Q: What are the two sequences?

A: The target is the LPS-assembly lipoprotein LptE from a gammaproteobacterium: MTSWQKIRFLCSLIPFILLVSCDYKLRDTSAGLYDVKTSLYYKESSINRDFLGVLEKTLSPKRIYKNKSFDDTDLTLKILDHKITRYSASLGSGARTTEARIEYLLKINIRLTKQEKGIILEIKDQSSYSFDESKILAIEQVENELKKKFFTNSISRINFSLLRLLDENN

The starting design is an 81-residue minibinder: SAYDRMERMAEQTLSIELMLVFIRYRKAFRLSEKLLRMADEEARKTGDEAEGREVKREIRGTARLTERMAMAMMKELAAQQ

Computed backbone of the complex, before any changes:
């Protein structure tokens, strides 16, 4: 097989990389966070406990080691900053809030445990919603749904970053 | 570029399947880049510049096809959201 024939053969494999499923091993069909043991470091806070709850519900709790030094994990996540801030976005009669805005920040270090270098992912998001103090239960439901959406989006972005890190270290 | 557009799609999705299509496409893209460099090196070593140009044309054509396939797959998965 000549050198030119070798190059042409490898060229024919390019589209097959796209079509071959490396994920049909008989386990979880998801990749990334679903396949790795994770060390998670965080400061105790209400928002971090709620985030951990969503994370554990999304992943198996057995894959997450909380604030422990475990050297045999595959992934280290460190929450560097995590906050939700609520603002009055519009005022109506009598200076009552008629529209509220939530701003969300998650700053997290994502590192393969065996590597010295990781990445810092900074996730910022915001949303506005109608605010009527006479409808407290509806407001609480909206705010809880927004918080869950922010957490779910953050987990998805963390997973994409992990998939890129894993690909780069092949 | 199409690469950058597909990367942004993967960053903005909740679909792990869409993320994985992009990861596989990234591997295919890197292989195509490596093969272009190999074709250049082989042409310099052998002096066969005409064959080098033809092989590179084939690599770029195959890479463009793979790019169109990946974009179509990602758009289909995005539409299922």
């Amino acid at each position: 097989m000549t050198s030119w024939q070798k190059i042409r053969f490898l060229c024919s494999l390019i589209p097959f990389i796209l079509l071959v499923s490396c994920d049909y091993k008989l386990r979880d069909t998801s990749a990334g966070l679903y396949d790795v043991k994770t060390s998670l470091y965080y400061k105790e806070s209400s928002i971090n406990r709620d985030f951990l709850g969503v994370l554990e519900k999304t992943l198996s709790p057995k894959r997450i080691y909380k604030n422990k030094s475990f050297d045999d994990t595959d992934l280290t996540l460190k929450i560097l900053d995590h906050k939700i801030t609520r603002y009055s976005a519009s005022l109506g009669s009598g200076a009552r809030t008629t529209e509220a805005r939530i701003e969300y920040l998650l700053k997290i270090n994502i590192r393969l445990t065996k590597q010295e270098k990781g990445i810092i992912l900074e996730i910022k998001d915001q949303s506005s919603y109608s605010f009527d103090e006479s409808k407290i239960l509806a407001i609480e439901q909206v705010e809880n749904e927004l918080k869950k959406k922010f957490f779910t989006n953050s987990i998805s972005r963390i997973n994409f970053s992990l998939l890129r890190l894993l690909d780069e270290n092949n | 570029s199409a690469y950058d557009r597909m990367e942004r799609m993967a960053e903005q999705t909740l679909s792990i399947e869409l993320m994985l299509v992009f990861i596989r496409y990234r591997k295919a893209f890197r292989l195509s880049e490596k093969l272009l460099r190999m074709a250049d090196e082989e042409a310099r070593k052998t002096g066969d510049e005409a064959e080098g140009r033809e092989v590179k044309r084939e690599i770029r054509g195959t890479a463009r096809l793979t790019e169109r396939m990946a974009m179509a797959m990602m758009k289909e998965l995005a539409a299922q959201q």

Q: Where does the binder sit?

A: Its second and third helices lie along the target's largely hydrophobic stretch from Trp4 to Leu19. Its first and second helices meet another target helix, bearing Phe160, Leu163, Arg164 and Asp167. All structures and binding outcomes here are computed predictions, not measurements.

Q: Does A39R render the binder less effective at binding the target?

A: Yes, it is predicted to be far less effective. Ala39, in the second helix, only grazes the target's Trp4 and Ile7. With arginine, no reliable complex emerges, perhaps because a long, charged side chain cannot fit there.

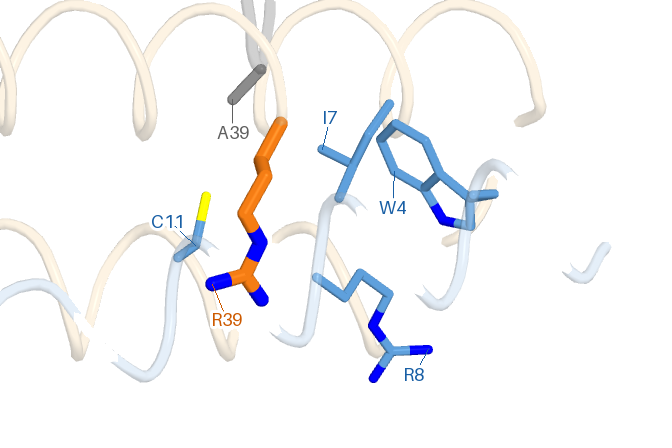
A39R near the target's Trp4 and Ile7, with the old side chain gray, the new one orange and target residues blue. These views use one predicted model apiece and draw its polar contacts as dashes; the description keeps to bonds found in a majority of the models.

Q: Should Y25F with V55N and E58K be considered a gain-of-binding variant?

A: No, it loses predicted binding. Position 25 skims the target's Leu18 either way. In the third helix, Asn55 keeps valine's contact with the target's Trp4 but loses Ile7, while Lys58 replaces a salt bridge to the target's Arg8 with like charges. Repulsion is plausible, but no change is isolated.

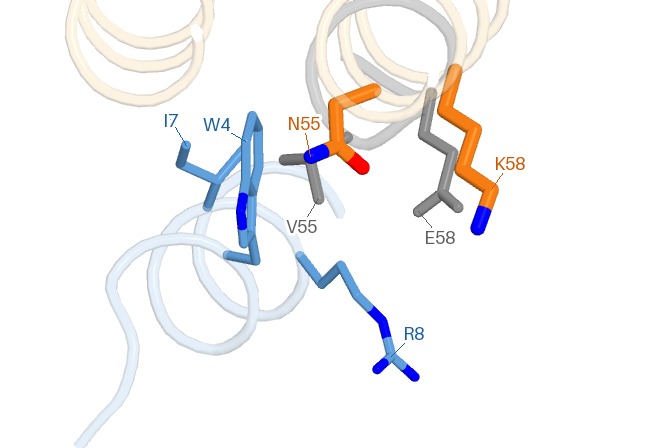
V55N and E58K beside the target's Trp4, Ile7 and Arg8.

Q: Does E11W raise, lower or preserve binding?

A: It lowers it in the model. Glu11, in the first helix, rests on the target's Phe160. Tryptophan also reaches Arg164, but the binder's Ile16, Met19 and Phe22 lose contacts, suggesting that the bulky ring displaces its neighbors.

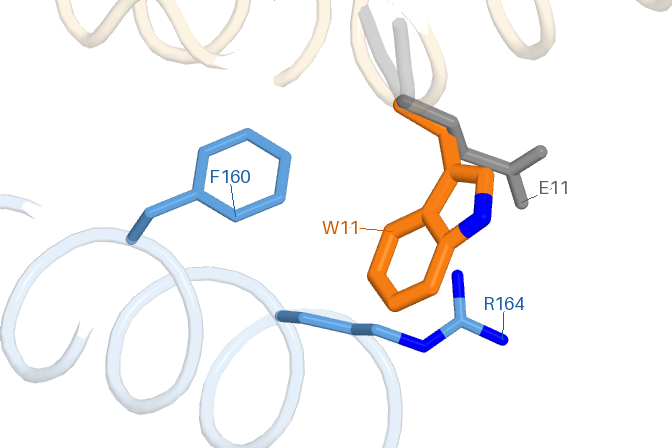
E11W by the target's Phe160 and Arg164, with the old binder laid onto the new pose.

Q: Does the variant with A10I, L35I and M69V enhance binding?

A: No, it reduces predicted binding. Ile10 still meets the target's Phe160, but Ile35 loses the target's Cys11, and Val69 keeps Leu18 while losing Pro15 and Leu19. These beta-branched replacements may cover the hydrophobic surface less well, though their separate effects are unknown.

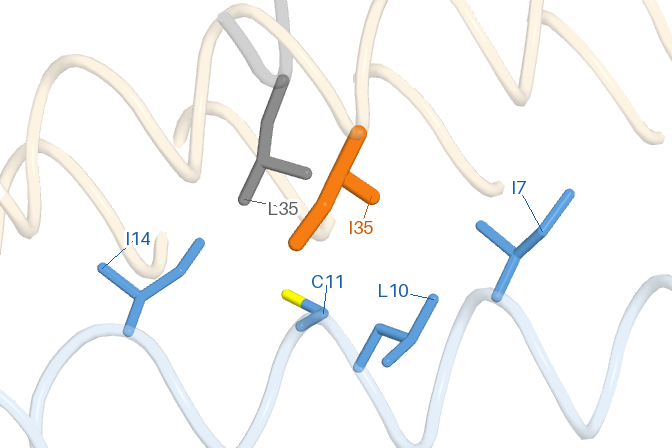
L35I among the target's Leu10, Cys11 and Ile14.

Q: Do E11V, A28F and E51L together improve binding?

A: No, predicted binding is much worse, and the model cannot place the binder with confidence. Originally, Glu11 touches the target's Phe160, Ala28 sits against Ile17, and Glu51 meets Trp4 and pairs with Arg8. Crowding at position 28 or the lost salt bridge could contribute.

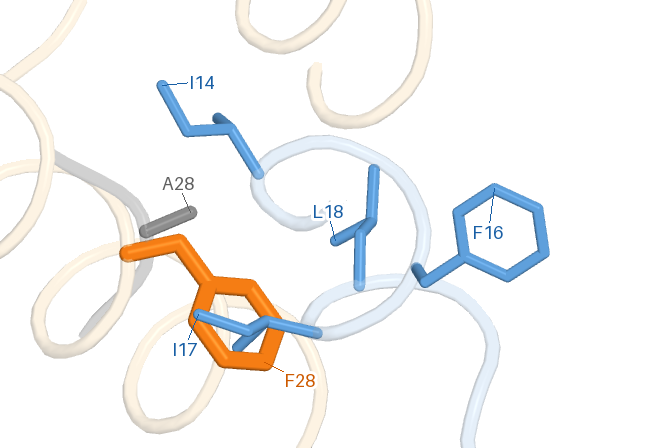
A28F near the target's Ile14, Ile17 and Leu18, with the variant laid onto the earlier design's pose.

Q: What happens when the binder carries R26Q, A28P and G52H?

A: Predicted binding deteriorates sharply, again without a dependable pose. Glutamine lacks the charge that pairs Arg26 with the target's Asp167 and Glu168. Proline could disrupt the second helix beside the target's Ile17, and histidine adds bulk where Gly52 brushes its Trp4. Any might be responsible.

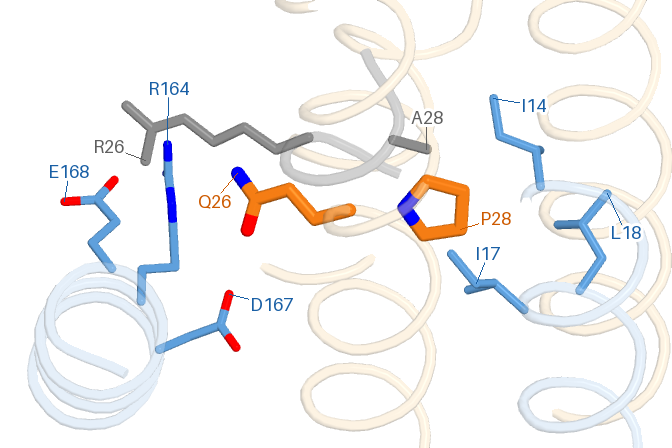
A28P and R26Q with the target's Ile17, Asp167 and Glu168.

Q: Does M19Q make the binder less effective?

A: No, it is predicted to be more effective, and this becomes the best design so far. Met19, in the second helix, lies against the target's Ser156, Phe160 and Leu163. Glutamine gives up Leu163 but keeps Phe160 and hydrogen-bonds to Asn159 and to Ser156, including its backbone. An amide seems to suit this partly polar spot.

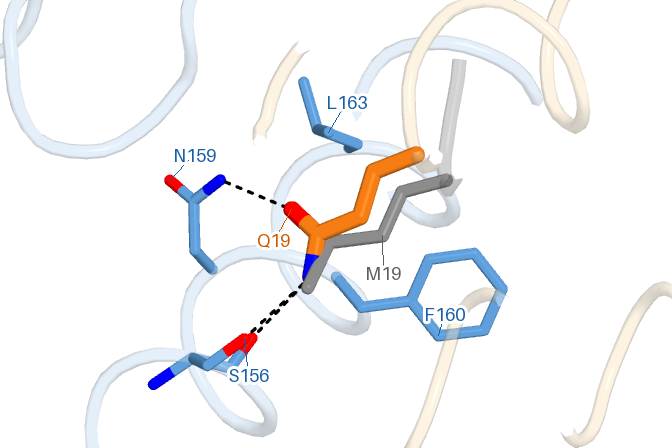
M19Q among the target's Ser156, Asn159, Phe160 and Leu163.

Q: Is adding A10F a gain-of-binding change?

A: No, the computed loss is large. Phenylalanine extends alanine's contact with the target's Phe160 to Arg164, but the binder's Glu7 loses both, including its salt bridge. The ring probably shifts the first helix.

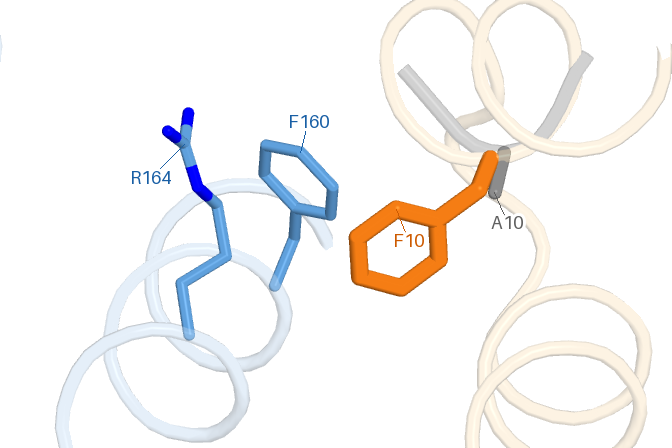
A10F by the target's Phe160 and Arg164, with the old binder laid onto the new pose.

Q: Does I16L raise, lower or preserve binding?

A: It raises predicted binding and is carried forward alongside M19Q. Both side chains, early in the second helix, lean on the target's Tyr34, and the binder's Glu11 now packs against the target's Arg157. The contacts give no clear explanation.

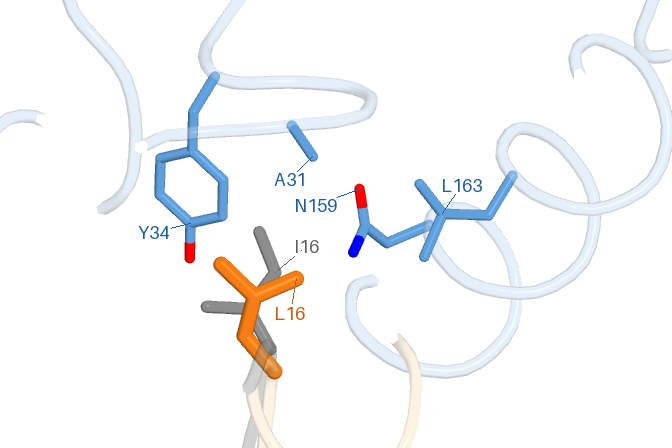
I16L near the target's Ala31, Tyr34 and Asn159.

Q: Does the L14Q, L16V and L31F variant enhance binding?

A: No, modeled binding is essentially unaltered, so the best design so far stays. In the binder's loop, Gln14 trades packing on the target's Thr152 and Asn153 for a hydrogen bond to Asn153. Val16 hardly reaches the target's Tyr34, while Phe31 adds Leu10 to its contacts with Ile14 and Ile17. Gains and losses may cancel.

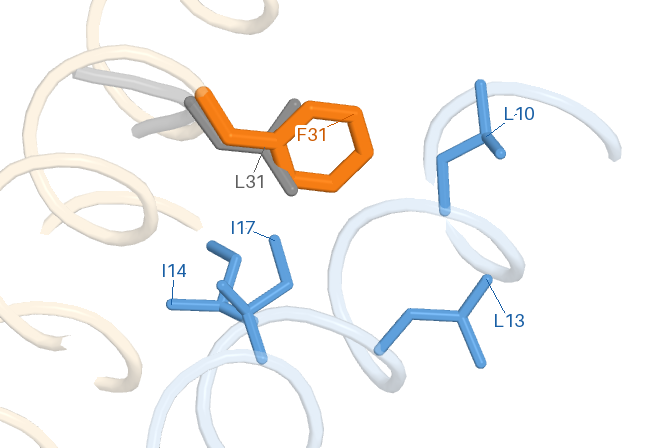
L31F beside the target's Leu10, Ile14 and Ile17.

Q: Does T62E improve binding?

A: No, it is predicted to be roughly neutral and is not kept. In the third helix, glutamate retains threonine's contacts with the target's Cys11 and Ile14 but loses Pro15. Its charge may be able to point toward solvent.

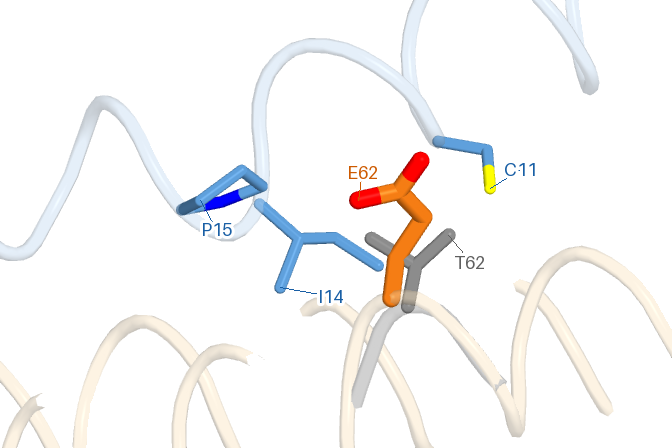
T62E by the target's Cys11, Ile14 and Pro15.

Q: What happens when the binder carries L35E?

A: Predicted binding deteriorates greatly. Glutamate touches the target's Leu10, Cys11 and Ile14 just as leucine does, even adding a hydrogen bond to the Cys11 backbone. Burying a charge among those nonpolar residues probably costs more than the bond returns.

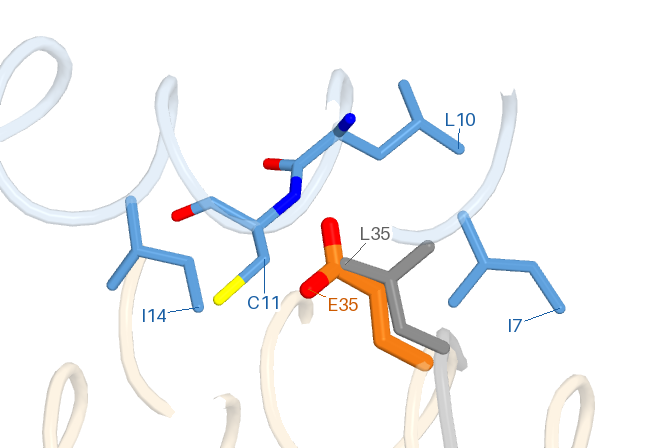
L35E among the target's Leu10, Cys11 and Ile14.

Q: Do E11K, K27L and R30E render the binder less effective?

A: Yes, far less in the model. Glu11's salt bridge to the target's Arg157 gives way to like charges, and both second-helix changes remove salt bridges to the target's Asp167. Lost charge pairing is the likely cause, though the blame cannot be divided.

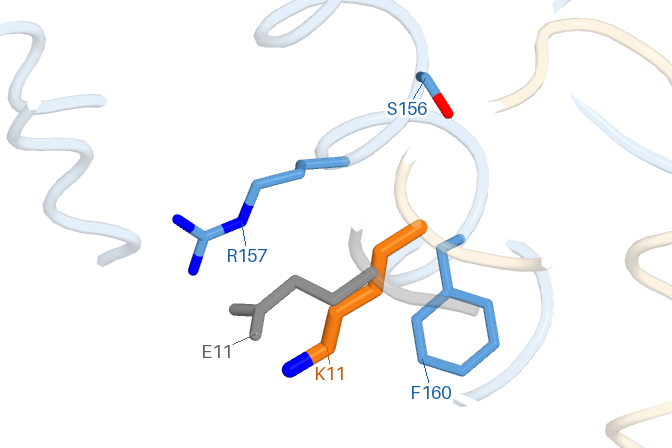
E11K near the target's Ser156, Arg157 and Phe160.

Q: Should L16Q with E42Q and E54K be considered a gain-of-binding variant?

A: Yes, it gains predicted binding and becomes the best design so far. Gln16 keeps the target's Tyr34 and adds hydrogen bonds to Asn159 and the Asp28 backbone. Gln42 still touches the target's Ser3 and Trp4 but loses the hydrogen bond to Ser3. Lys54 puts a like charge near the target's Arg8, which glutamate only skimmed. Gln16 looks the likeliest contributor, but is not tried alone.

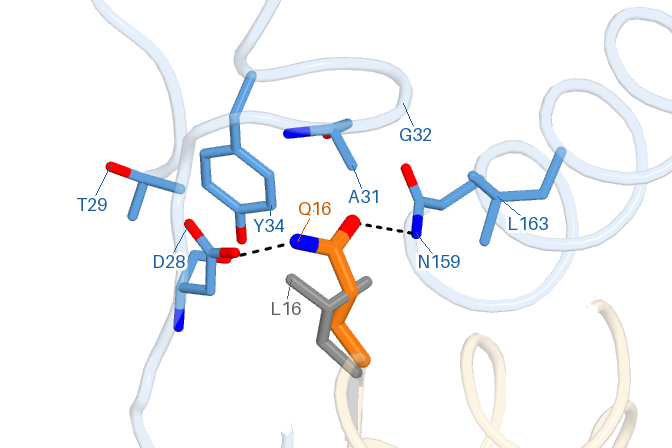
L16Q with the target's Asp28, Tyr34 and Asn159.

Q: Do K27N, S32N and Q42N raise, lower or preserve binding?

A: They lower predicted binding steeply. Asn27 loses lysine's salt bridge to the target's Asp167, and the binder's Arg30 loses its own. Asn32 presses on the target's Ile14, which serine only brushes, and Asn42 loses Ser3. The broken charge pairs may matter most.

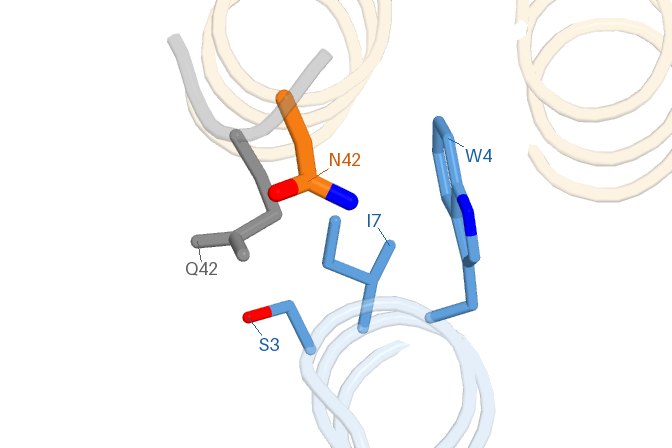
Q42N beside the target's Ser3, Trp4 and Ile7.

Q: Which design is best overall?

A: The one carrying I16Q, M19Q, E42Q and E54K, confidently modeled and predicted to bind far better than the start: SAYDRMERMAEQTLSQELQLVFIRYRKAFRLSEKLLRMADEQARKTGDEAEGRKVKREIRGTARLTERMAMAMMKELAAQQ

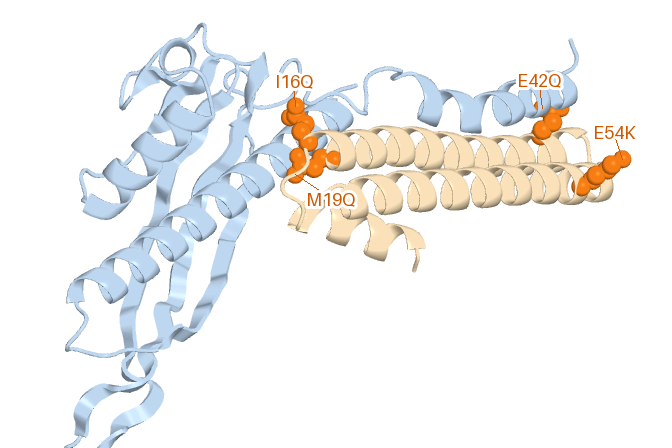
The final complex, target pale blue and binder pale orange, with side chains that differ from the start as orange spheres.

Q: What does this target want from a binder?

A: The predictions favor nonpolar side chains along the target's hydrophobic stretch, notably the binder's Leu35, supported by Leu31, Val55 and Met69. They favor glutamine at binder position 19, and probably 16, for hydrogen bonds around the target's Asn159.

They also favor complementary charges, though that evidence comes mostly from combined changes: the binder's Arg26, Lys27 and Arg30 facing the target's Asp167, Glu7 facing Arg164, Glu11 facing Arg157, and Glu51 and Glu58 facing Arg8. They disfavor large rings at binder positions 10 and 11, arginine at 39 and a negative charge at 35, so an extra contact is not necessarily an improvement.